The target is a phage protein from Morganellaceae.

Target sequence: MSKKPISLKQALHRASLGVSLFTFISKKAKDERCEINLNNLIALAHGIHQEVHRALLKHAPQPPMNKLLNCLVHRKSGSLDQASFRAGLCMSLYETVLEQANQHCSEELRDLLSLACDINQEVYYSLYAAVNGEGE

Starting minibinder sequence: MSERERLKAERAHLLRVFGEIEVILKEYEYRRYEDRVREAGGSPEKVREAEERYERDLKKKVRELRKVKREVIEDLDRAIAAAN

Predicted complex (target, then binder):
């Protein structure tokens, strides 16, 4: 491995950007009237990004959150093990998502999805390293 | 906070997010370039091909991201103009 995984603090920031990116992905997919199957895959990836972000909020250093959001996050956060597993599943999901996007989406939407995939990969490697004590 | 003020705060937030997304997009494209150079094994021709591909891909993806940014901000500006 030529590059080491990013820190959990950096992964938290990446994850928050990934969730924000899905706002744009969802709007673009709606505007292009993507098929229901692809929209379902996008929604699933979005949910996984949100779940991973919530897990990182609980376990990584972060700026203070407002009281309501903080309460909700602490009551529903998953473990880093679970987040690592979900991010890994999301990498497999992206194989299908990107194949479908290459065939059925504009280049803009495809490249947004590819960027979301890149974010998930970098976050996944950080989670994997944290769960297993160090990166390979 | 009024609806107009809330929308203006959202606008500022989204501009910051887009800026940060552009930074990581550039980082990922540069890492792809570094990998291609490493795989070139010292071949000047393959290094030149890697440089040309990096420049082309980066320019295209940044242009596309900035277009998405403009569309999002224009929609928000219309909402701000309509808010009381």

None of these binders has been made or assayed, and all structures and binding effects are predictions.

## Candidate 1: Glu71His and Asp75Ser

With Glu71His and Asp75Ser, predicted binding is far weaker than for the starting design, which remains the baseline. On the binder's second helix, Glu71 and Asp75 originally form salt bridges with target Lys28 and Lys27, respectively. The candidate has no reliable pose; losing both negative charges beside these lysines is a plausible cause, although the two effects cannot be separated.

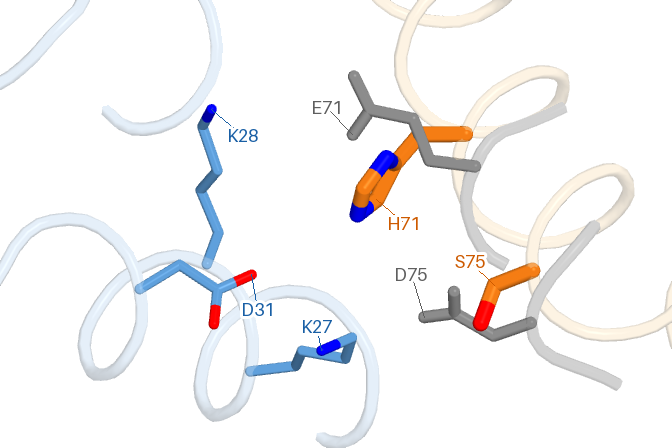
Glu71His and Asp75Ser near target Lys27, Lys28 and Asp31, with old side chains in gray, new ones in orange and target residues in blue. Throughout, dashed lines are the polar contacts of just the one model drawn; some don't hold up in repeat predictions, and the text doesn't count them.

## Candidate 2: Glu34Pro and Glu64Gln

The combination of Glu34Pro and Glu64Gln underperforms in silico and is dropped. In the baseline, Glu34 pairs with target Lys3, while Glu64 lies among the target's acidic Glu107, Glu108 and Asp111. The new contacts are uncertain. Glutamine should ease charge repulsion, but proline removes a salt bridge and may distort the first helix.

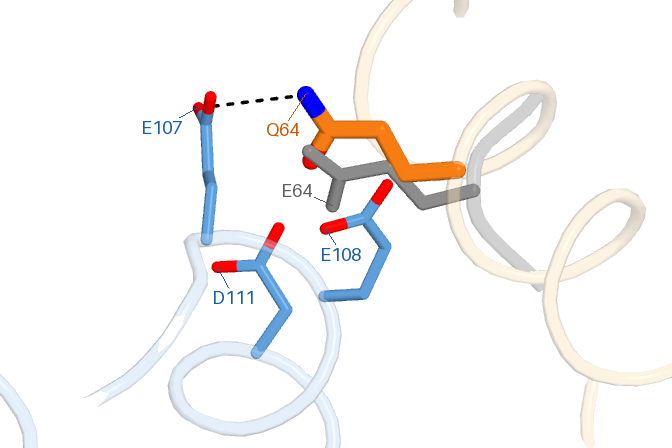
Glu64Gln beside target Glu107, Glu108 and Asp111.

## Candidate 3: Ile21Thr and Lys60Arg

Ile21Thr with Lys60Arg leaves predicted binding about the same, and the baseline stands. Binder Ile21 rests against target Leu17 and Leu21, which the smaller, polar threonine only grazes. Arg60 preserves the lysine's salt bridges to target Glu107 and Asp111 and packs against Glu107, but approaches the target's positive Arg110. The substitutions may each be neutral or may offset one another.

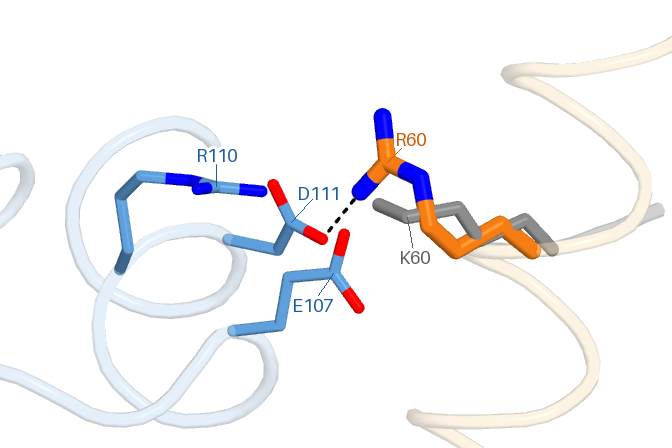
Lys60Arg with target Glu107, Arg110 and Asp111.

## Candidate 4: Ile24Lys

Ile24Lys brings a large predicted loss and is rejected. From the first helix, Ile24 contacts target Arg14, Leu17 and Ile119, whereas the lysine variant cannot be placed with confidence. A positive charge is probably ill suited to a site bounded by hydrophobic side chains and an arginine.

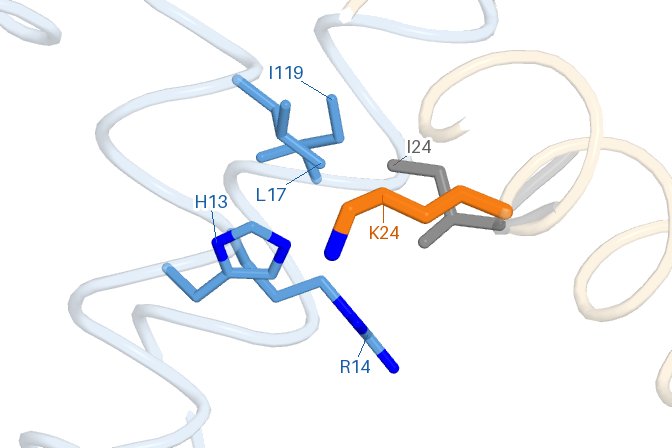
Ile24Lys overlaid on the baseline pose, with target His13, Arg14, Leu17 and Ile119.

## Candidate 5: Leu25Ile and Asp75Tyr

The candidate carrying Leu25Ile and Asp75Tyr is expected to be a much weaker binder and is set aside. In the baseline, Leu25 meets target Leu115 and Asp75 pairs with target Lys27. No dependable arrangement emerges for the variant. Tyrosine cannot supply the salt bridge, and isoleucine branches closer to the backbone than leucine, so either could contribute.

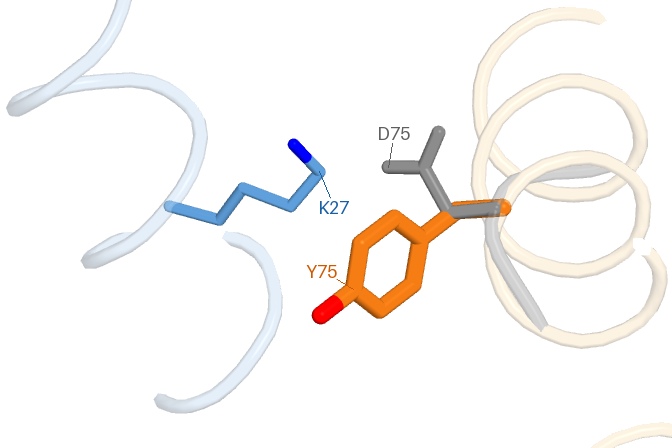
Asp75Tyr superimposed on the baseline pose beside target Lys27.

## Candidate 6: Glu64Tyr

Predicted binding is weaker with Glu64Tyr, so the glutamate stays. Tyrosine removes a negative charge from the vicinity of target Glu107, Glu108 and Asp111, but its own contacts are unresolved. Relieving repulsion is apparently not sufficient, perhaps because a bulky ring fits this polar patch poorly.

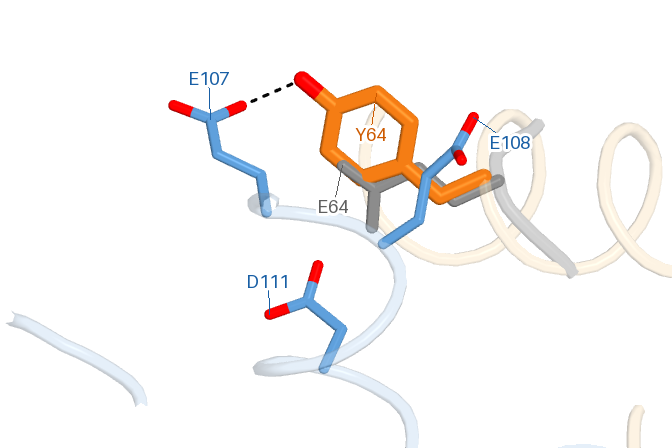
Glu64Tyr near target Glu107, Glu108 and Asp111.

## Candidate 7: Glu20Tyr and Lys61His

Together, Glu20Tyr and Lys61His underperform by a wide margin in silico, and neither is retained. Binder Glu20 hydrogen-bonds to target His13 and lies against Leu17, while binder Lys61 contacts target Asp111. Exchanging flexible, charged side chains for rings may disturb both sites, but the modelled complex is too uncertain to show how.

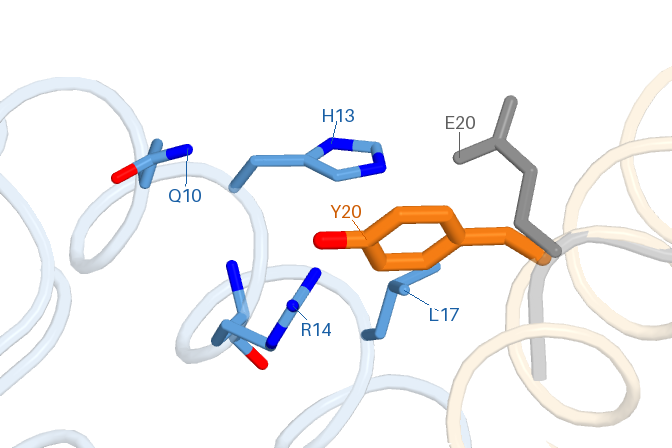
Glu20Tyr overlaid on the baseline pose, with target Gln10, His13, Arg14 and Leu17.

## Candidate 8: Ile24Val and Arg31Glu

Ile24Val and Arg31Glu produce essentially no predicted change and are not adopted. Val24 still touches target Arg14 but no longer reaches Leu17 or Ile119. Glu31 has no lasting contact, giving up both the arginine's salt bridge to target Glu122 and its unfavorable proximity to Arg14. Elsewhere, binder Leu14 leaves target Phe24, while binder Asp35 pairs with target Lys3 and binder Val68 meets target Lys28, possibly compensating.

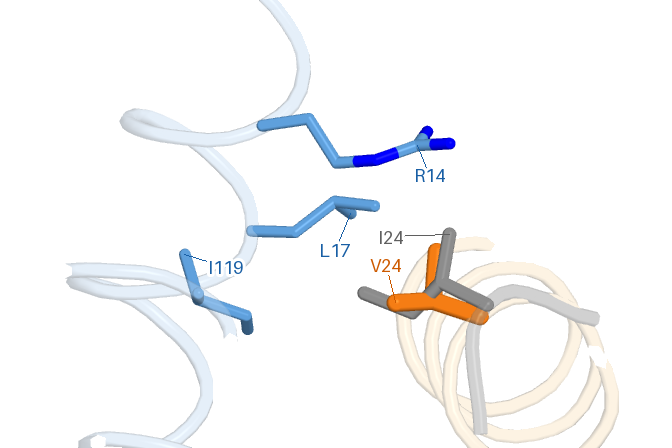
Ile24Val with target Arg14, Leu17 and Ile119.

## Candidate 9: Leu14Asp

Leu14Asp outperforms the starting design in silico and becomes the baseline. Aspartate contacts target Phe24 just as leucine does, so that contact alone does not explain the result. Nearby on the first helix, Val17 now meets target Ser20 and Phe24, suggesting a favorable adjustment in packing, although binder Lys60 also draws near the similarly charged target Arg110.

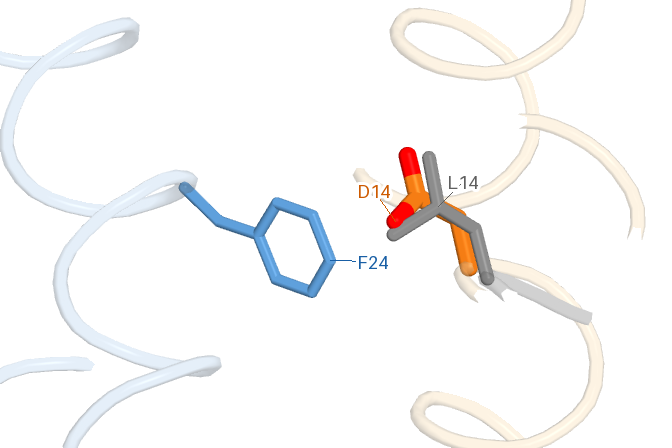
Leu14Asp beside target Phe24.

## Candidate 10: Lys60Arg and Glu64Ser

Lys60Arg and Glu64Ser yield a predicted gain, and both are carried forward. Ser64 removes a negative charge beside target Glu107 and Asp111, maintains contact with Glu108 and hydrogen-bonds to Asp111. Arg60 keeps the salt bridge to target Asp111, trades the one to Glu107 for packing and avoids Arg110. Binder Glu29 moves near the like charge of target Asp118. A small hydrogen-bond donor plausibly suits the acidic patch, but the serine's contribution is not isolated.

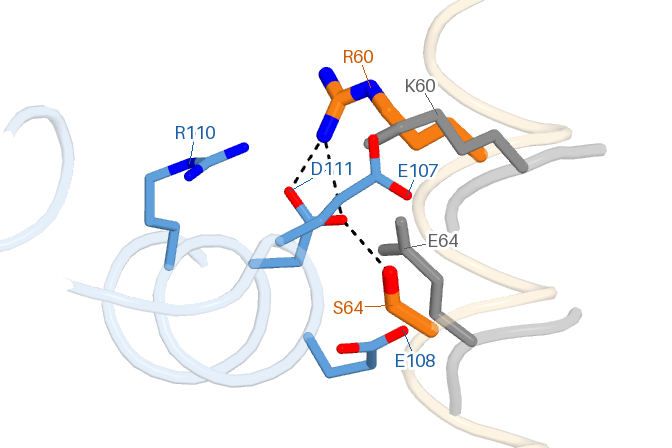
Glu64Ser and Lys60Arg with target Glu107, Glu108, Arg110 and Asp111.

## Candidate 11: Leu25Tyr

Leu25Tyr is expected to make a weaker binder and is discarded. Both side chains rest on target Leu115. With tyrosine, binder Ile21 gains contact with target Phe24, but binder Lys61 and Ser64 lose their packing against target Asp111 and Glu108, respectively. The larger ring may be shifting the second helix.

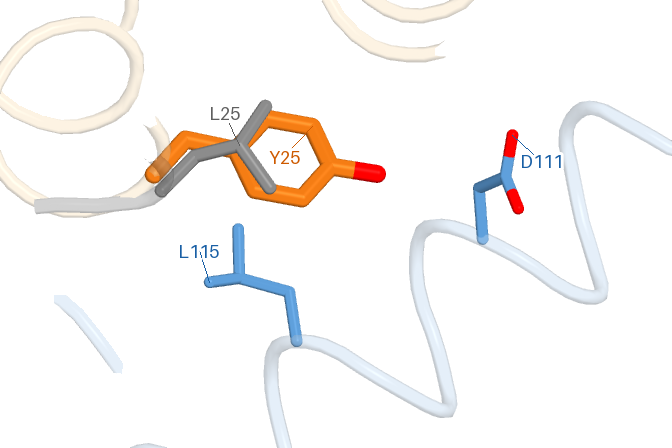
Leu25Tyr near target Asp111 and Leu115.

## Candidate 12: Lys61Gly and Asp75Val

A large predicted loss follows Lys61Gly and Asp75Val, leaving the baseline in place. Gly61 retains little of the lysine's contact with target Asp111, and glycine tends to destabilize helices. Val75 escapes repulsion from target Asp31 but forfeits the packing and salt bridge with Lys27. The second helix thus appears to lose its hold at two separate points.

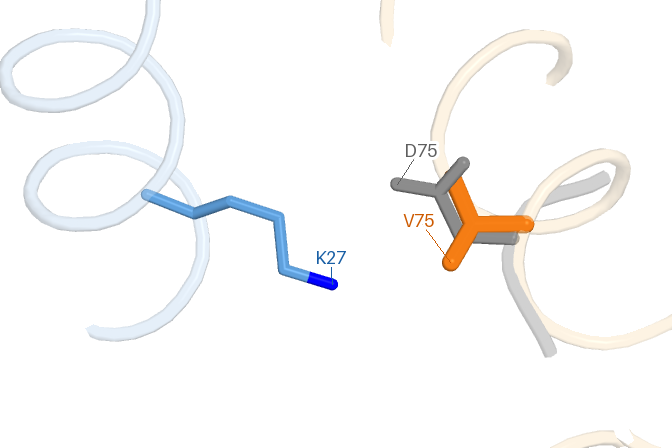
Asp75Val beside target Lys27.

## Candidate 13: Glu20Leu and Arg60Lys

Predicted binding is much weaker with Glu20Leu and Arg60Lys, and the pair is rejected. Leu20 preserves contact with target Leu17 but cannot hydrogen-bond to His13. Lys60 regains a salt bridge to target Glu107, while binder Lys61 leaves target Asp111 and binder Ile21 reaches target Phe24. The missing hydrogen bond is a reasonable suspect, though the reversion may share responsibility.

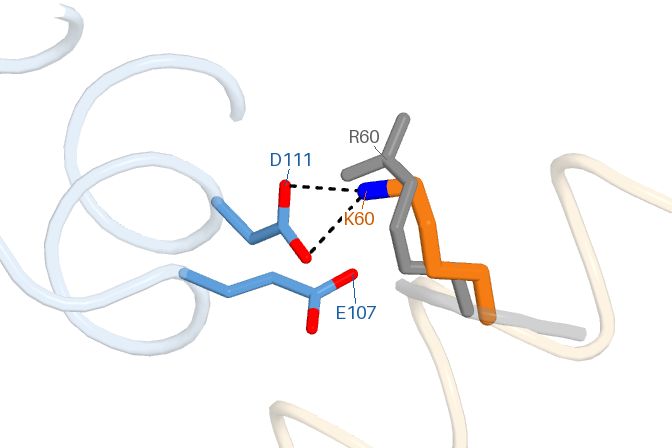
Arg60Lys with target Glu107 and Asp111.

## Candidate 14: Tyr28Phe

Tyr28Phe underperforms in silico, so tyrosine is kept. Phenylalanine occupies the same site against target Leu115, Asp118, Ile119 and Glu122, but lacks the hydroxyl that hydrogen-bonds to Glu122. Because the packing partners are unchanged, the comparison points fairly directly to the value of that bond.

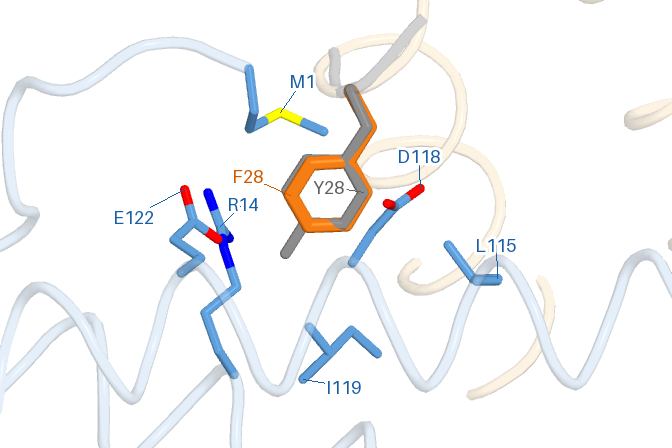
Tyr28Phe among target residues including Leu115, Asp118, Ile119 and Glu122.

## Candidate 15: Ala9Leu and Tyr30Lys

The candidate with Ala9Leu and Tyr30Lys roughly matches the baseline in silico and does not replace it. Neither of these first-helix positions engages the target consistently, before or after substitution, which probably explains their tolerance of changes in size and charge.

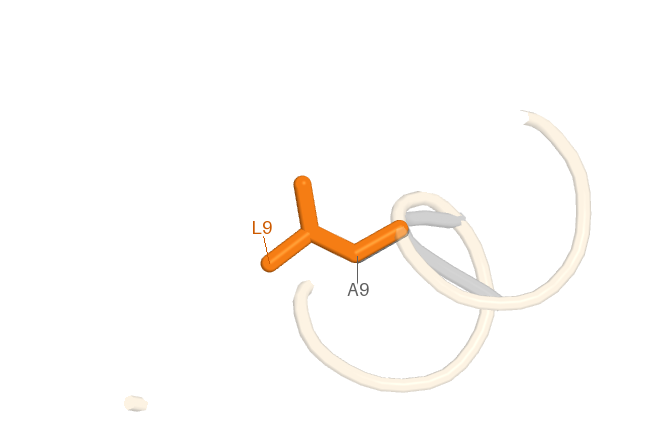
Ala9Leu, with no target residue near enough to be drawn.

## Candidate 16: Ile21Leu and Tyr33Phe

With Ile21Leu and Tyr33Phe, predicted binding is stronger, and both enter the baseline. Binder Ile21 touches only target Leu21 in the preceding baseline, whereas leucine also reaches target Phe24 and Leu115. Position 33 makes no persistent contact with either ring. Broader hydrophobic packing from leucine's different branching is the likelier explanation, although neither substitution is examined alone.

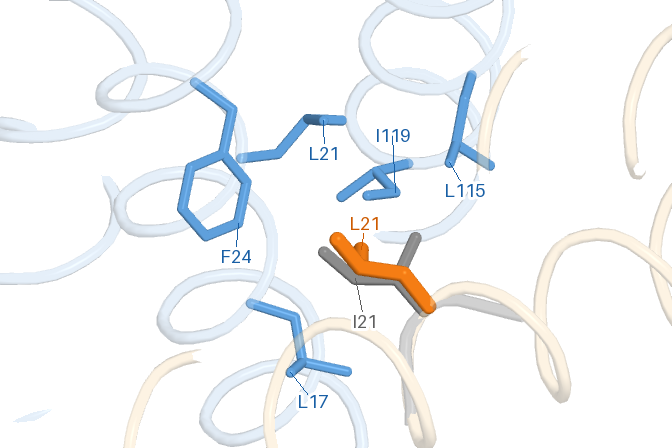
Binder Ile21Leu with target Leu17, Leu21, Phe24, Leu115 and Ile119.

## Candidate 17: Arg31Gln

Arg31Gln makes no appreciable difference to predicted binding, and arginine remains. Glutamine maintains contact with target Lys3 while losing both the salt bridge to Glu122 and the repulsion from Arg14. These effects may cancel, as they may with glutamate in candidate 8.

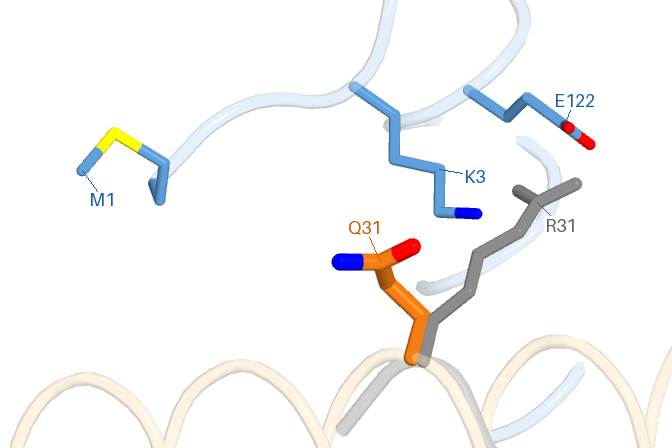
Arg31Gln near target Met1, Lys3 and Glu122.

## Candidate 18: Asp14Leu and Val72Ile

Asp14Leu and Val72Ile give a predicted loss and are not retained. Both positions still contact target Phe24. The larger Ile72 also reaches target Lys27, while binder Asp75 stops packing against that lysine and moves away from target Asp31. Crowding is possible, but reversing the favorable substitution of candidate 9 could itself account for the result.

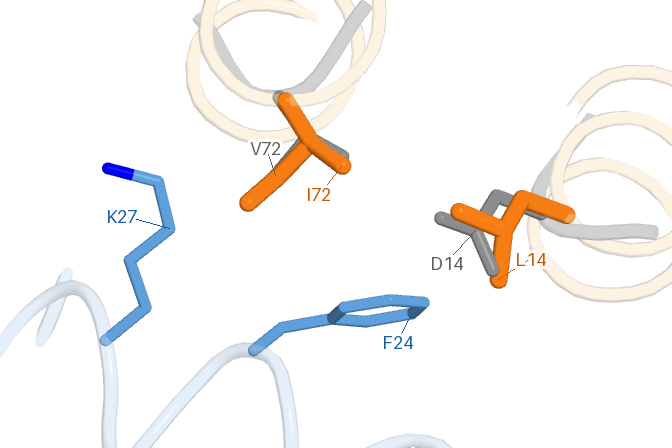
Val72Ile and Asp14Leu with target Phe24 and Lys27.

## Candidate 19: Val17Ile

Val17Ile is expected to bind about as well as the baseline and is not adopted. Isoleucine keeps the valine's contacts with target Ser20 and Phe24 and adds Leu17, while binder Asp75 loses its packing on target Lys27. The extra hydrophobic contact seems to offer no net benefit.

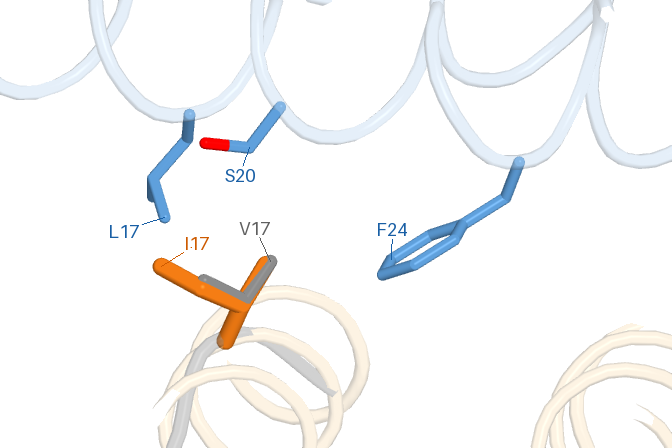
Val17Ile beside target Leu17, Ser20 and Phe24.

## The final design and the target's preferences

Candidate 16 ranks highest overall, with predicted binding far stronger than that of the starting design. It carries Leu14Asp, Ile21Leu, Tyr33Phe, Lys60Arg and Glu64Ser.

Final sequence: MSERERLKAERAHDLRVFGELEVILKEYEYRRFEDRVREAGGSPEKVREAEERYERDLKRKVRSLRKVKREVIEDLDRAIAAAN

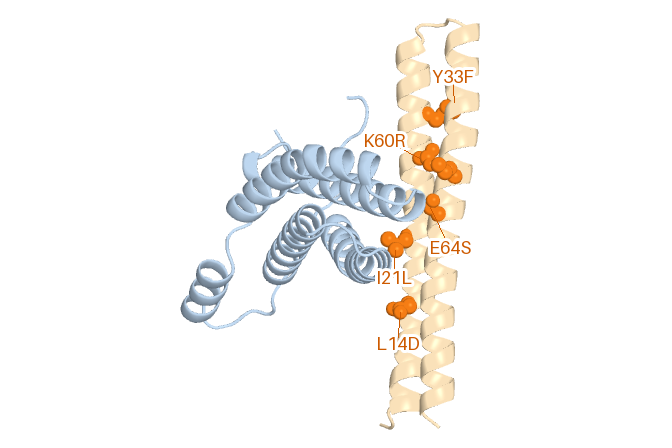
The whole final complex, with the target in pale blue, the binder in pale orange and side chains that differ from the start as orange spheres.

The predictions favor a hydrophobic center built from side chains of moderate size. Binder Leu21 spans target Leu21, Phe24 and Leu115, with binder Ile24 and Leu25 covering target Ile119 and Leu115. Binder Val17, Phe18 and Val72 gather around target Phe24, and binder Val68 meets target Leu112. At the edge of this region, binder position 14 fares better as aspartate than as leucine, for reasons that remain unclear.

Around that center, the modelled interface favors matched polar groups. On the first helix, Glu20 and Tyr28 hydrogen-bond to target His13 and Glu122, and the unvaried Glu27 and Arg32 pair with target Arg14 and Asp118. On the second, Arg60, Lys61, Arg63, Lys67 and the small Ser64 face the target's acidic Glu107, Glu108 and Asp111, while binder Glu71 and Asp75 complement target Lys28 and Lys27.

Single substitutions argue against lysine at binder position 24, tyrosine at 25 or 64, and removal of the Tyr28 hydroxyl. Paired substitutions, less conclusively, argue against proline or glycine within the helices and against losing the acids at 20, 71 and 75. Positions 9, 30 and 31 appear tolerant. Overall, the predictions favor closely fitted nonpolar packing that leaves the surrounding hydrogen bonds and the salt bridges to target Lys27 and Lys28 intact.